The starting design, a 93-residue minibinder, rests a long N-terminal loop and two helices against the strands and loops of its target, a bacterial ACT domain-containing protein.

Target sequence: MAYQIVVFAENRPGRLEKITGVLAEAGINIRAITVASSDGFGVVKLLVDRPGEAVMRLKEAGLSASLQEVLAVPMEDRPGGLHEVLQVFAEKGINLQDAYGFVEEPGRRAILVVEVEDIEGAKKSLKEADLPPIADDELYSL

Starting binder: SPFYDPNSYFNDAEDVFDVLRLFVDDVLEKAAPGQRERLRRDFDRVRERLRRKADGMTPRQLHREMIRDFRRVLRENGAEQFEYKLDFLERYS

The two are predicted to dock like this:
Amino acid sequence: MAYQIVVFAENRPGRLEKITGVLAEAGINIRAITVASSDGFGVVKLLVDRPGEAVMRLKEAGLSASLQEVLAVPMEDRPGGLHEVLQVFAEKGINLQDAYGFVEEPGRRAILVVEVEDIEGAKKSLKEADLPPIADDELYSL
Amino acid sequence: SPFYDPNSYFNDAEDVFDVLRLFVDDVLEKAAPGQRERLRRDFDRVRERLRRKADGMTPRQLHREMIRDFRRVLRENGAEQFEYKLDFLERYS
């Protein structure tokens, strides 16, 4: 199963630097990051190469951290690549609750990380559309 | 785990307590000095009570109850200016 890390943090200067500093000291690679914030708090979502260890190290440093299951969907890194993936989601009725992406191989492949309500149903629909999510071991070895 | 929820932002009860501790620490830091001890005591009463009940709840249920009870503490202590922080946290269960 593919996981992202979810970290809650007060919305103030230096919080992201502290989170990423813990991961840097642990030698953990950050593949992608996204942040949602309001005036009081933020939620930081990270895709990393060693999610279980990342959560452990963040908690040891006094930070919140948890794992959340996600799907990693391959897309072409070219104009229209994301659109083609989203056409499949629309056709299959898969509602994205959140998403972010990163380039794996410039000009060839990118990865769309998605939160969906029904992970097993979405996996089936994507496989039927010849767009299987990336396997966990492949995702963490990028 | 019988409480696993792939859509939850919390893996267990301790994740909920960790997040809400961030809220409590932030409120106490910013509250007027004369309010801090009462706020601390009232937040501690809520957390202690919910720790005793946590084994019978999913993390999502625990989160919802803690948000509700913390909002009541704020209102009872005239600290409503901090409710927007709970509004944000409530969206992420």

In the binder's loop, Tyr9 hydrogen-bonds to target Lys45 and Glu115, and Asn11 to the backbone of target Leu67. Binder helix 1 (Val19, Leu22, Phe23) and helix 4 (Lys85, Phe88, Leu89) cover a hydrophobic patch formed by target Phe8, Phe41 and Val43.

All structures and outcomes here are computed predictions, untested by experiment. Each variant is made from and compared with the template, meaning the best design so far.

## Position 15

If the binder carried D15W, would its predicted binding get stronger?

No, it is predicted to weaken. Asp15, in helix 1, forms a salt bridge with target Lys59. Tryptophan trades this for contacts with target Val6, Phe8 and Ser64 through Ser66, but the binder shifts and its Tyr4 and Tyr9 each lose a hydrogen bond. The new packing apparently cannot repay that disruption.

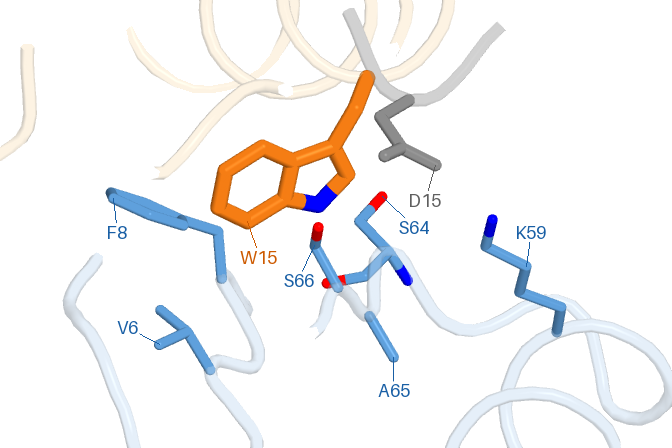
D15W near target Phe8, Lys59 and Ser64, with the old side chain gray, the new one orange and target residues blue. The close-ups each come from a single predicted structure, whose polar contacts are dashed; the text follows the consensus of the predictions, so the two can differ.

## Position 32

What does A32P do to modelled binding?

Essentially nothing, so the template stays. Neither alanine nor proline keeps contact with the target from this binder loop. A salt bridge appears between binder Asp18 and target Lys59, without evident benefit.

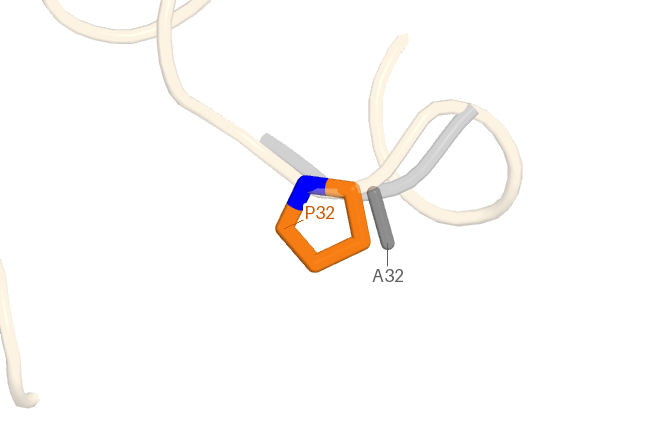
A32P, with no target residue close enough to draw.

## Positions 4, 9, 85 and 88

After Y4L, Y9S, K85I and F88H, does predicted binding go down?

Yes, steeply. In the template, Tyr4 hydrogen-bonds to target Glu69, Tyr9 lies across the strands, and Lys85 and Phe88 lean on target Phe41. The variant cannot be placed reliably on the target, perhaps because loop and helix lose support together.

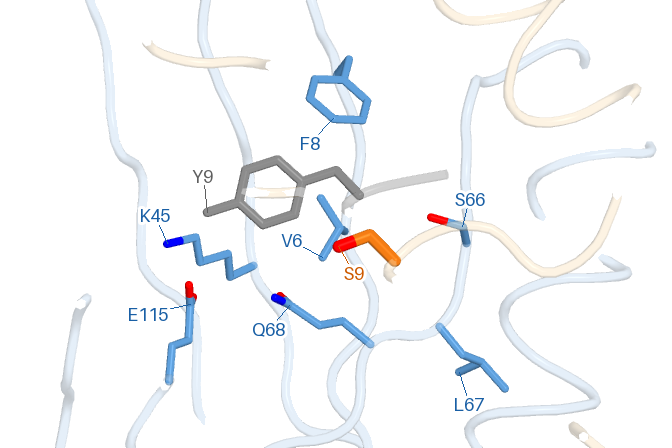
Y9S, with target residues including Val6, Lys45 and Glu115.

## Position 19

Suppose V19W is introduced: what happens to computed binding?

It increases, and this variant becomes the template. Val19 reaches only target Phe8, whereas tryptophan extends from helix 1 to Phe41, Gly42 and Val43 too. Its broad ring probably covers the hydrophobic patch more fully. Binder Pro6 and Asn7 also gain backbone hydrogen bonds, although Asp15 loses its salt bridge.

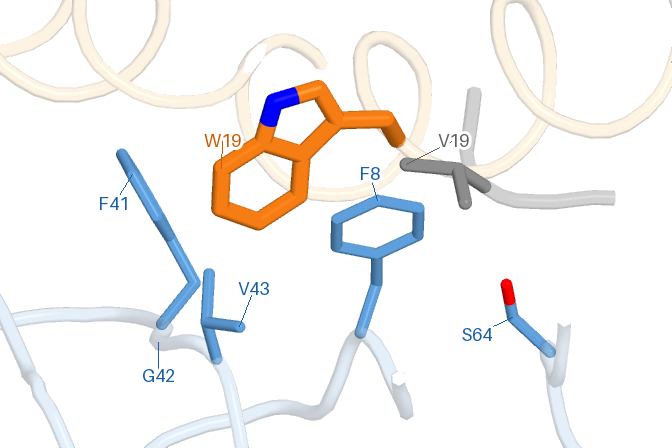
V19W beside target Phe8, Phe41, Gly42 and Val43.

## Position 11

Is the N11Q variant worth pursuing for predicted binding?

No, it is expected to bind far worse. Glutamine still touches target Ser66 and Leu67 but lacks asparagine's hydrogen bond to the Leu67 backbone. The new bonds from binder Pro6 and Asn7 disappear as well, suggesting that one extra methylene unsettles the loop.

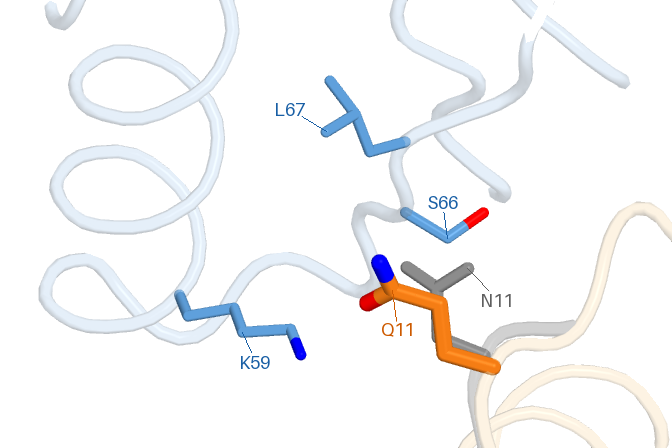
N11Q with target Lys59, Ser66 and Leu67.

## Position 6

Is P6R a replacement that gains modelled affinity?

Yes, modelled affinity improves, and P6R joins the template. Arginine preserves proline's backbone hydrogen bond with target Glu69, adds salt bridges to Glu69 and Glu120, and touches Met1. A long, positive side chain plausibly suits these acidic neighbours. Binder Asn7 also gains contacts with target Val116 and Ile119.

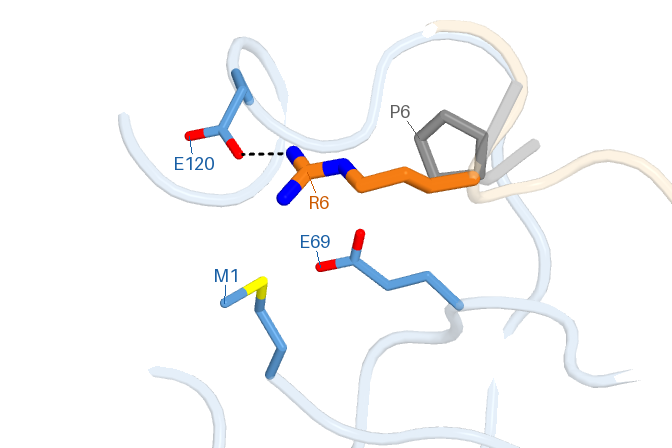
P6R with target Met1, Glu69 and Glu120.

## Positions 20, 66, 72 and 92

If the binder carried L20H, M66F, R72E and Y92F, would predicted binding strengthen?

Yes, it would, and all four enter the template. Only position 92, in the binder's tail, steadily touches the target: tyrosine meets Ala36 and Val43, phenylalanine just Val43. Dropping a hydroxyl may suit that nonpolar spot, but the contacts do not explain the gain, and no single replacement can be credited.

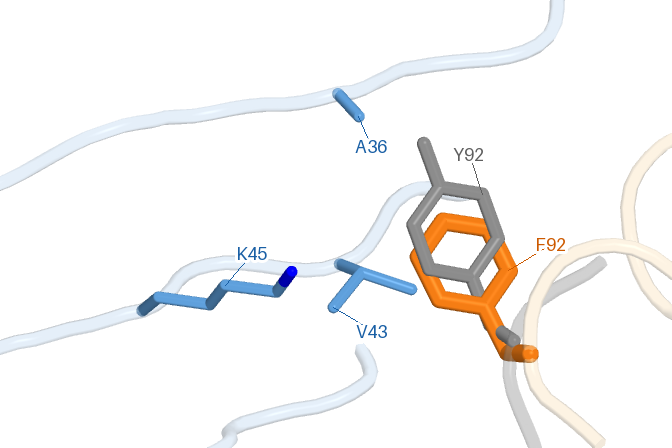
Y92F near target Ala36, Val43 and Lys45.

## Positions 22, 23, 85 and 88

What do L22A, F23I, K85S and F88L do to modelled binding?

They impair it severely, leaving no dependable bound arrangement. Template Leu22 lies against target Phe8, Ala9 and Glu10, while Phe23, Lys85 and Phe88 surround target Phe41, with Lys85 also pairing with Asp39. The smaller side chains probably leave this surface poorly covered.

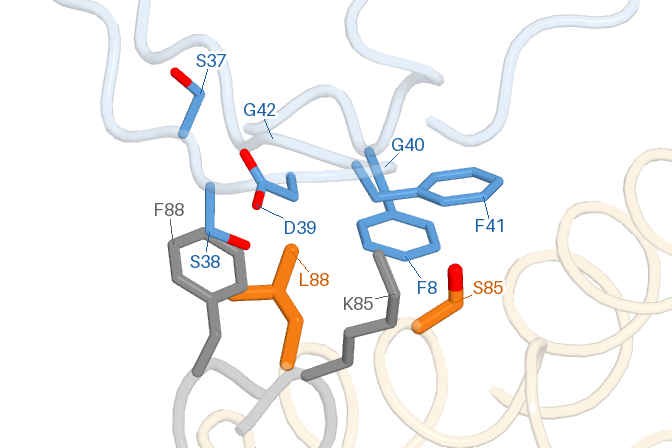
F88L and K85S near target Ser37, Asp39 and Phe41.

## Leucine at position 19

After W19L, does computed binding fall?

Yes, by a wide margin. Binder Trp19 now spans target Phe8 and Val43; leucine touches Phe8 and Phe41 but misses Val43. Binder Arg6 also loses target Met1 and Tyr3. Hydrophobicity alone seems insufficient without the ring's reach.

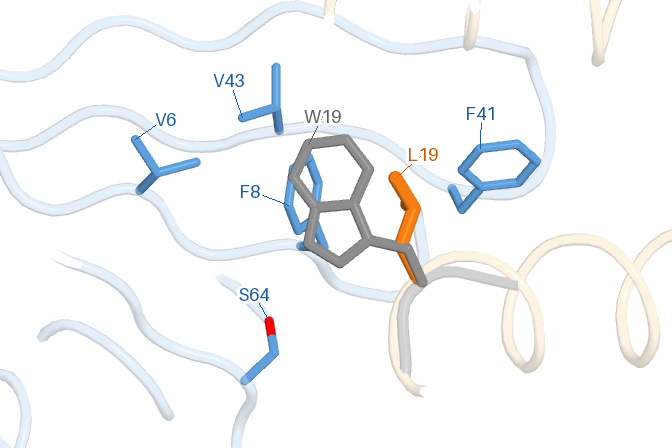
W19L beside target Phe8, Phe41 and Val43.

## Position 61

Suppose Q61E is introduced: what happens to predicted binding?

It stays about level, and the template is kept. Neither side chain engages the target steadily from helix 3. Binder Lys30 loses a hydrogen bond to the backbone of target Asp39, which suggests that this bond matters little.

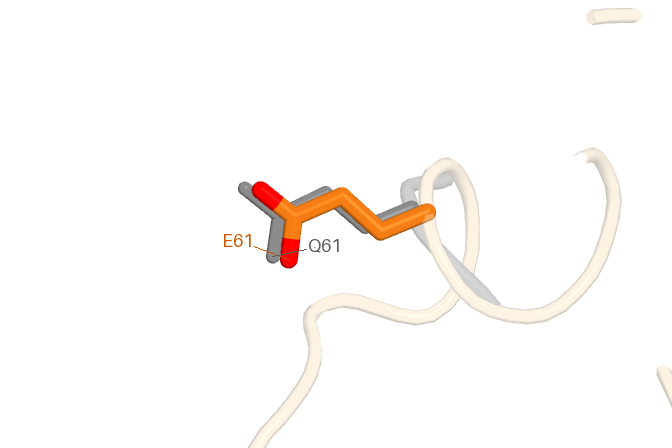
Q61E, with no target residue within drawing distance.

## Positions 9, 10, 22 and 88

Is the variant with Y9T, F10T, L22E and F88D worth pursuing?

No, predicted binding is far worse, and its placement is uncertain. Binder Phe10 only grazes target Ser66, but Tyr9, Leu22 and Phe88 all pack extensively. Removing rings and bringing carboxylates near target Glu10 and Asp39 could both cost packing and add repulsion.

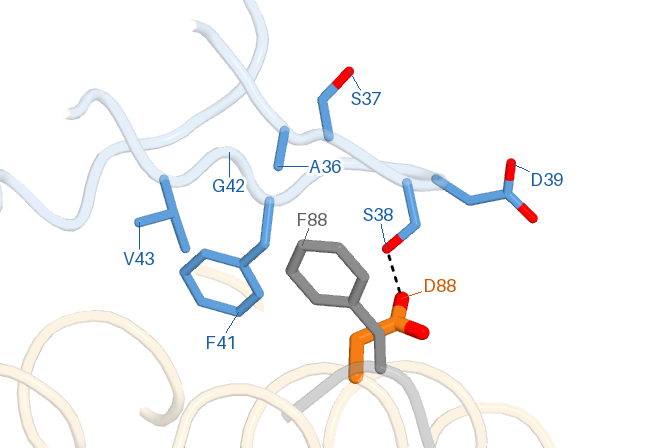
F88D near target Ser38, Asp39, Phe41 and Val43.

## Positions 26, 29, 88 and 89

Do D26T, E29D, F88R and L89Y together raise modelled affinity?

No, they reduce it greatly, and no trustworthy complex emerges. In the template, Asp26, Phe88 and Leu89 all touch target Phe41, and Glu29 pairs with target Arg12. Added charge and polarity in helix 4 may suit the patch poorly, though the four effects cannot be separated.

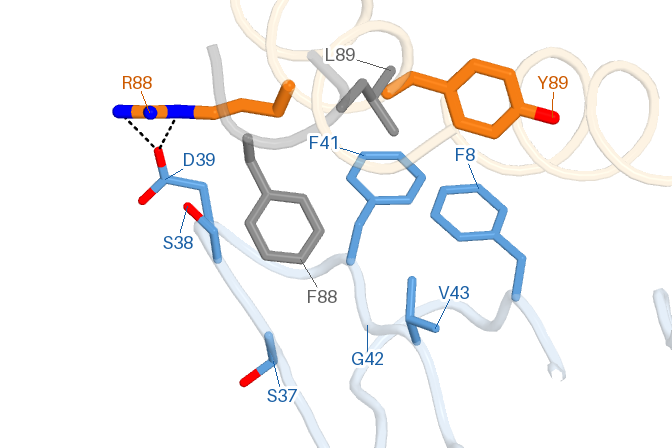
F88R and L89Y near target Phe8, Phe41 and Val43.

## Isoleucine at position 19

If the binder carried W19I, would it be expected to bind more strongly?

No, predicted binding weakens sharply. Isoleucine keeps target Phe8 but loses Val43. Valine, leucine and isoleucine all fall short of that residue, supporting the inference that this position needs tryptophan's large, flat surface.

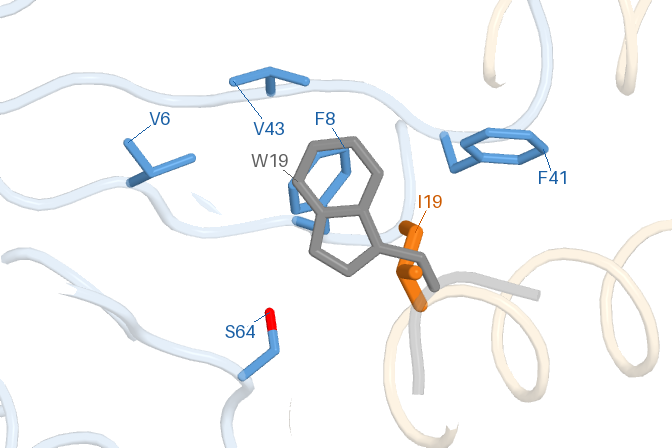
W19I beside target Phe8, Phe41 and Val43.

## Positions 3, 6, 8 and 84

What do F3R, R6I, S8D and Y84N do to computed binding?

They impair it greatly. Binder Ile6 retains the backbone bond to target Glu69 but cannot form arginine's salt bridge, and Asn84 loses tyrosine's packing and hydrogen bond with target Asp39. Positions 3 and 8 make little or no contact either way. The lost polar interactions are plausible causes, but neither is isolated.

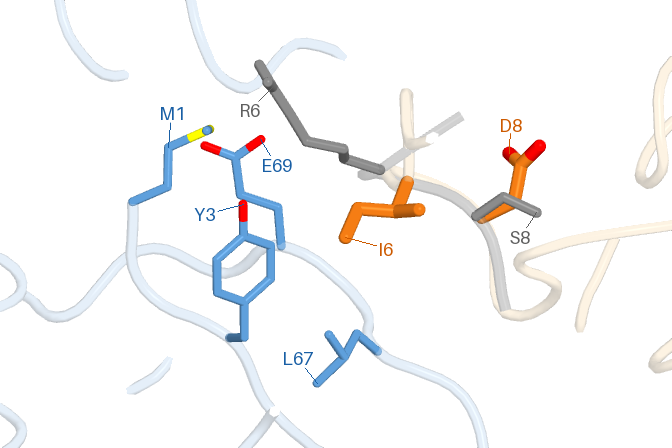
R6I and S8D with target Met1, Tyr3, Leu67 and Glu69.

## Positions 6, 11, 19 and 88

After R6Q, N11E, W19L and F88V, does predicted binding drop?

Yes, a long way. Binder Glu11 keeps asparagine's contacts, but Gln6 loses target Glu69, Leu19 misses Val43, and Val88 retains only Ser38 from phenylalanine's broad footprint. W19L is very damaging alone, so the share of the others is unclear.

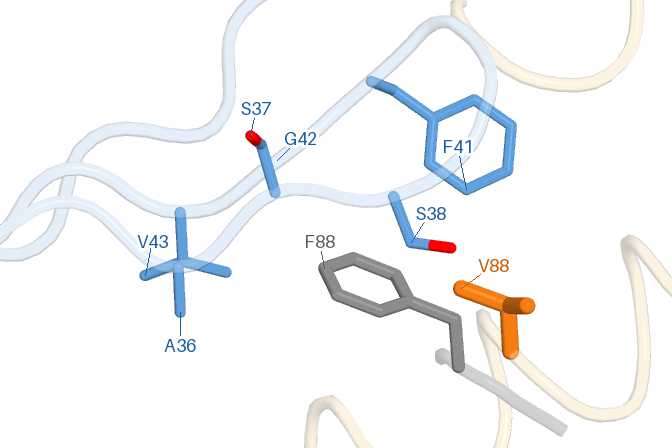
F88V near target Ala36, Ser38, Phe41 and Val43.

## Position 11 in the current template

Suppose N11Q is introduced into the template that now carries Arg6: what happens to modelled binding?

It decreases, though less drastically than before. Glutamine keeps the hydrogen bond to the target Leu67 backbone this time, yet no longer packs against that residue. The bond alone thus seems insufficient, and the shorter asparagine probably fits more snugly.

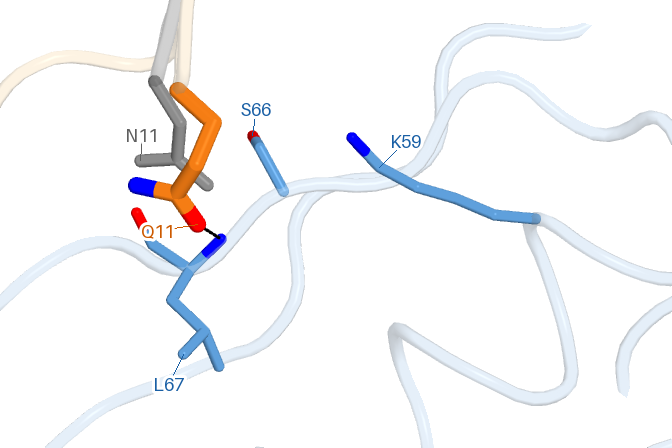
N11Q beside target Lys59, Ser66 and Leu67.

## What this target wants

The best design carries P6R, V19W, L20H, M66F, R72E and Y92F. It is predicted to bind far better than the start, with a confidently modelled interface.

Final binder: SPFYDRNSYFNDAEDVFDWHRLFVDDVLEKAAPGQRERLRRDFDRVRERLRRKADGMTPRQLHREFIRDFREVLRENGAEQFEYKLDFLERFS

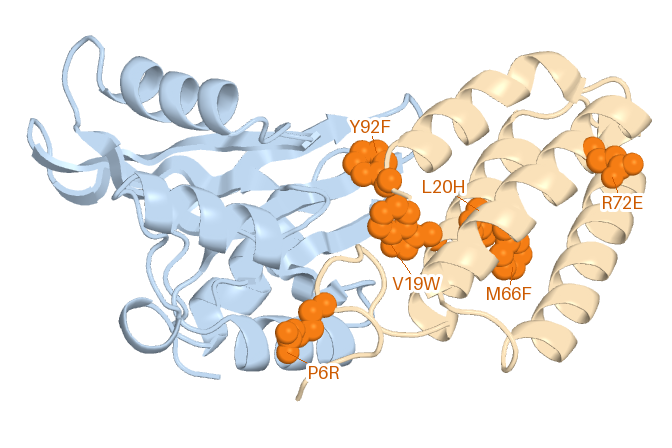
The whole final complex, with the target pale blue, the binder pale orange and side chains that differ from the start as orange spheres.

The predictions favor broad hydrophobic coverage of target Phe8, Phe41 and Val43. The clearest case is tryptophan at binder position 19. Aromatics at 23 and 88 and leucines at 22 and 89 complete that surface, although the evidence for them comes from contacts and combined replacements.

In the binder's loop, they favor arginine at 6 to pair with target Glu69, a short amide at 11 beside target Leu67, and probably tyrosine at 9, which both packs and hydrogen-bonds. Binder Tyr84 and Lys85 offer polar partners to target Asp39.

They disfavor smaller aliphatic residues at 19, glutamine at 11, tryptophan at 15, and combinations that shrink or charge the hydrophobic face. The lone replacements away from the interface, at 32 and 61, make little predicted difference.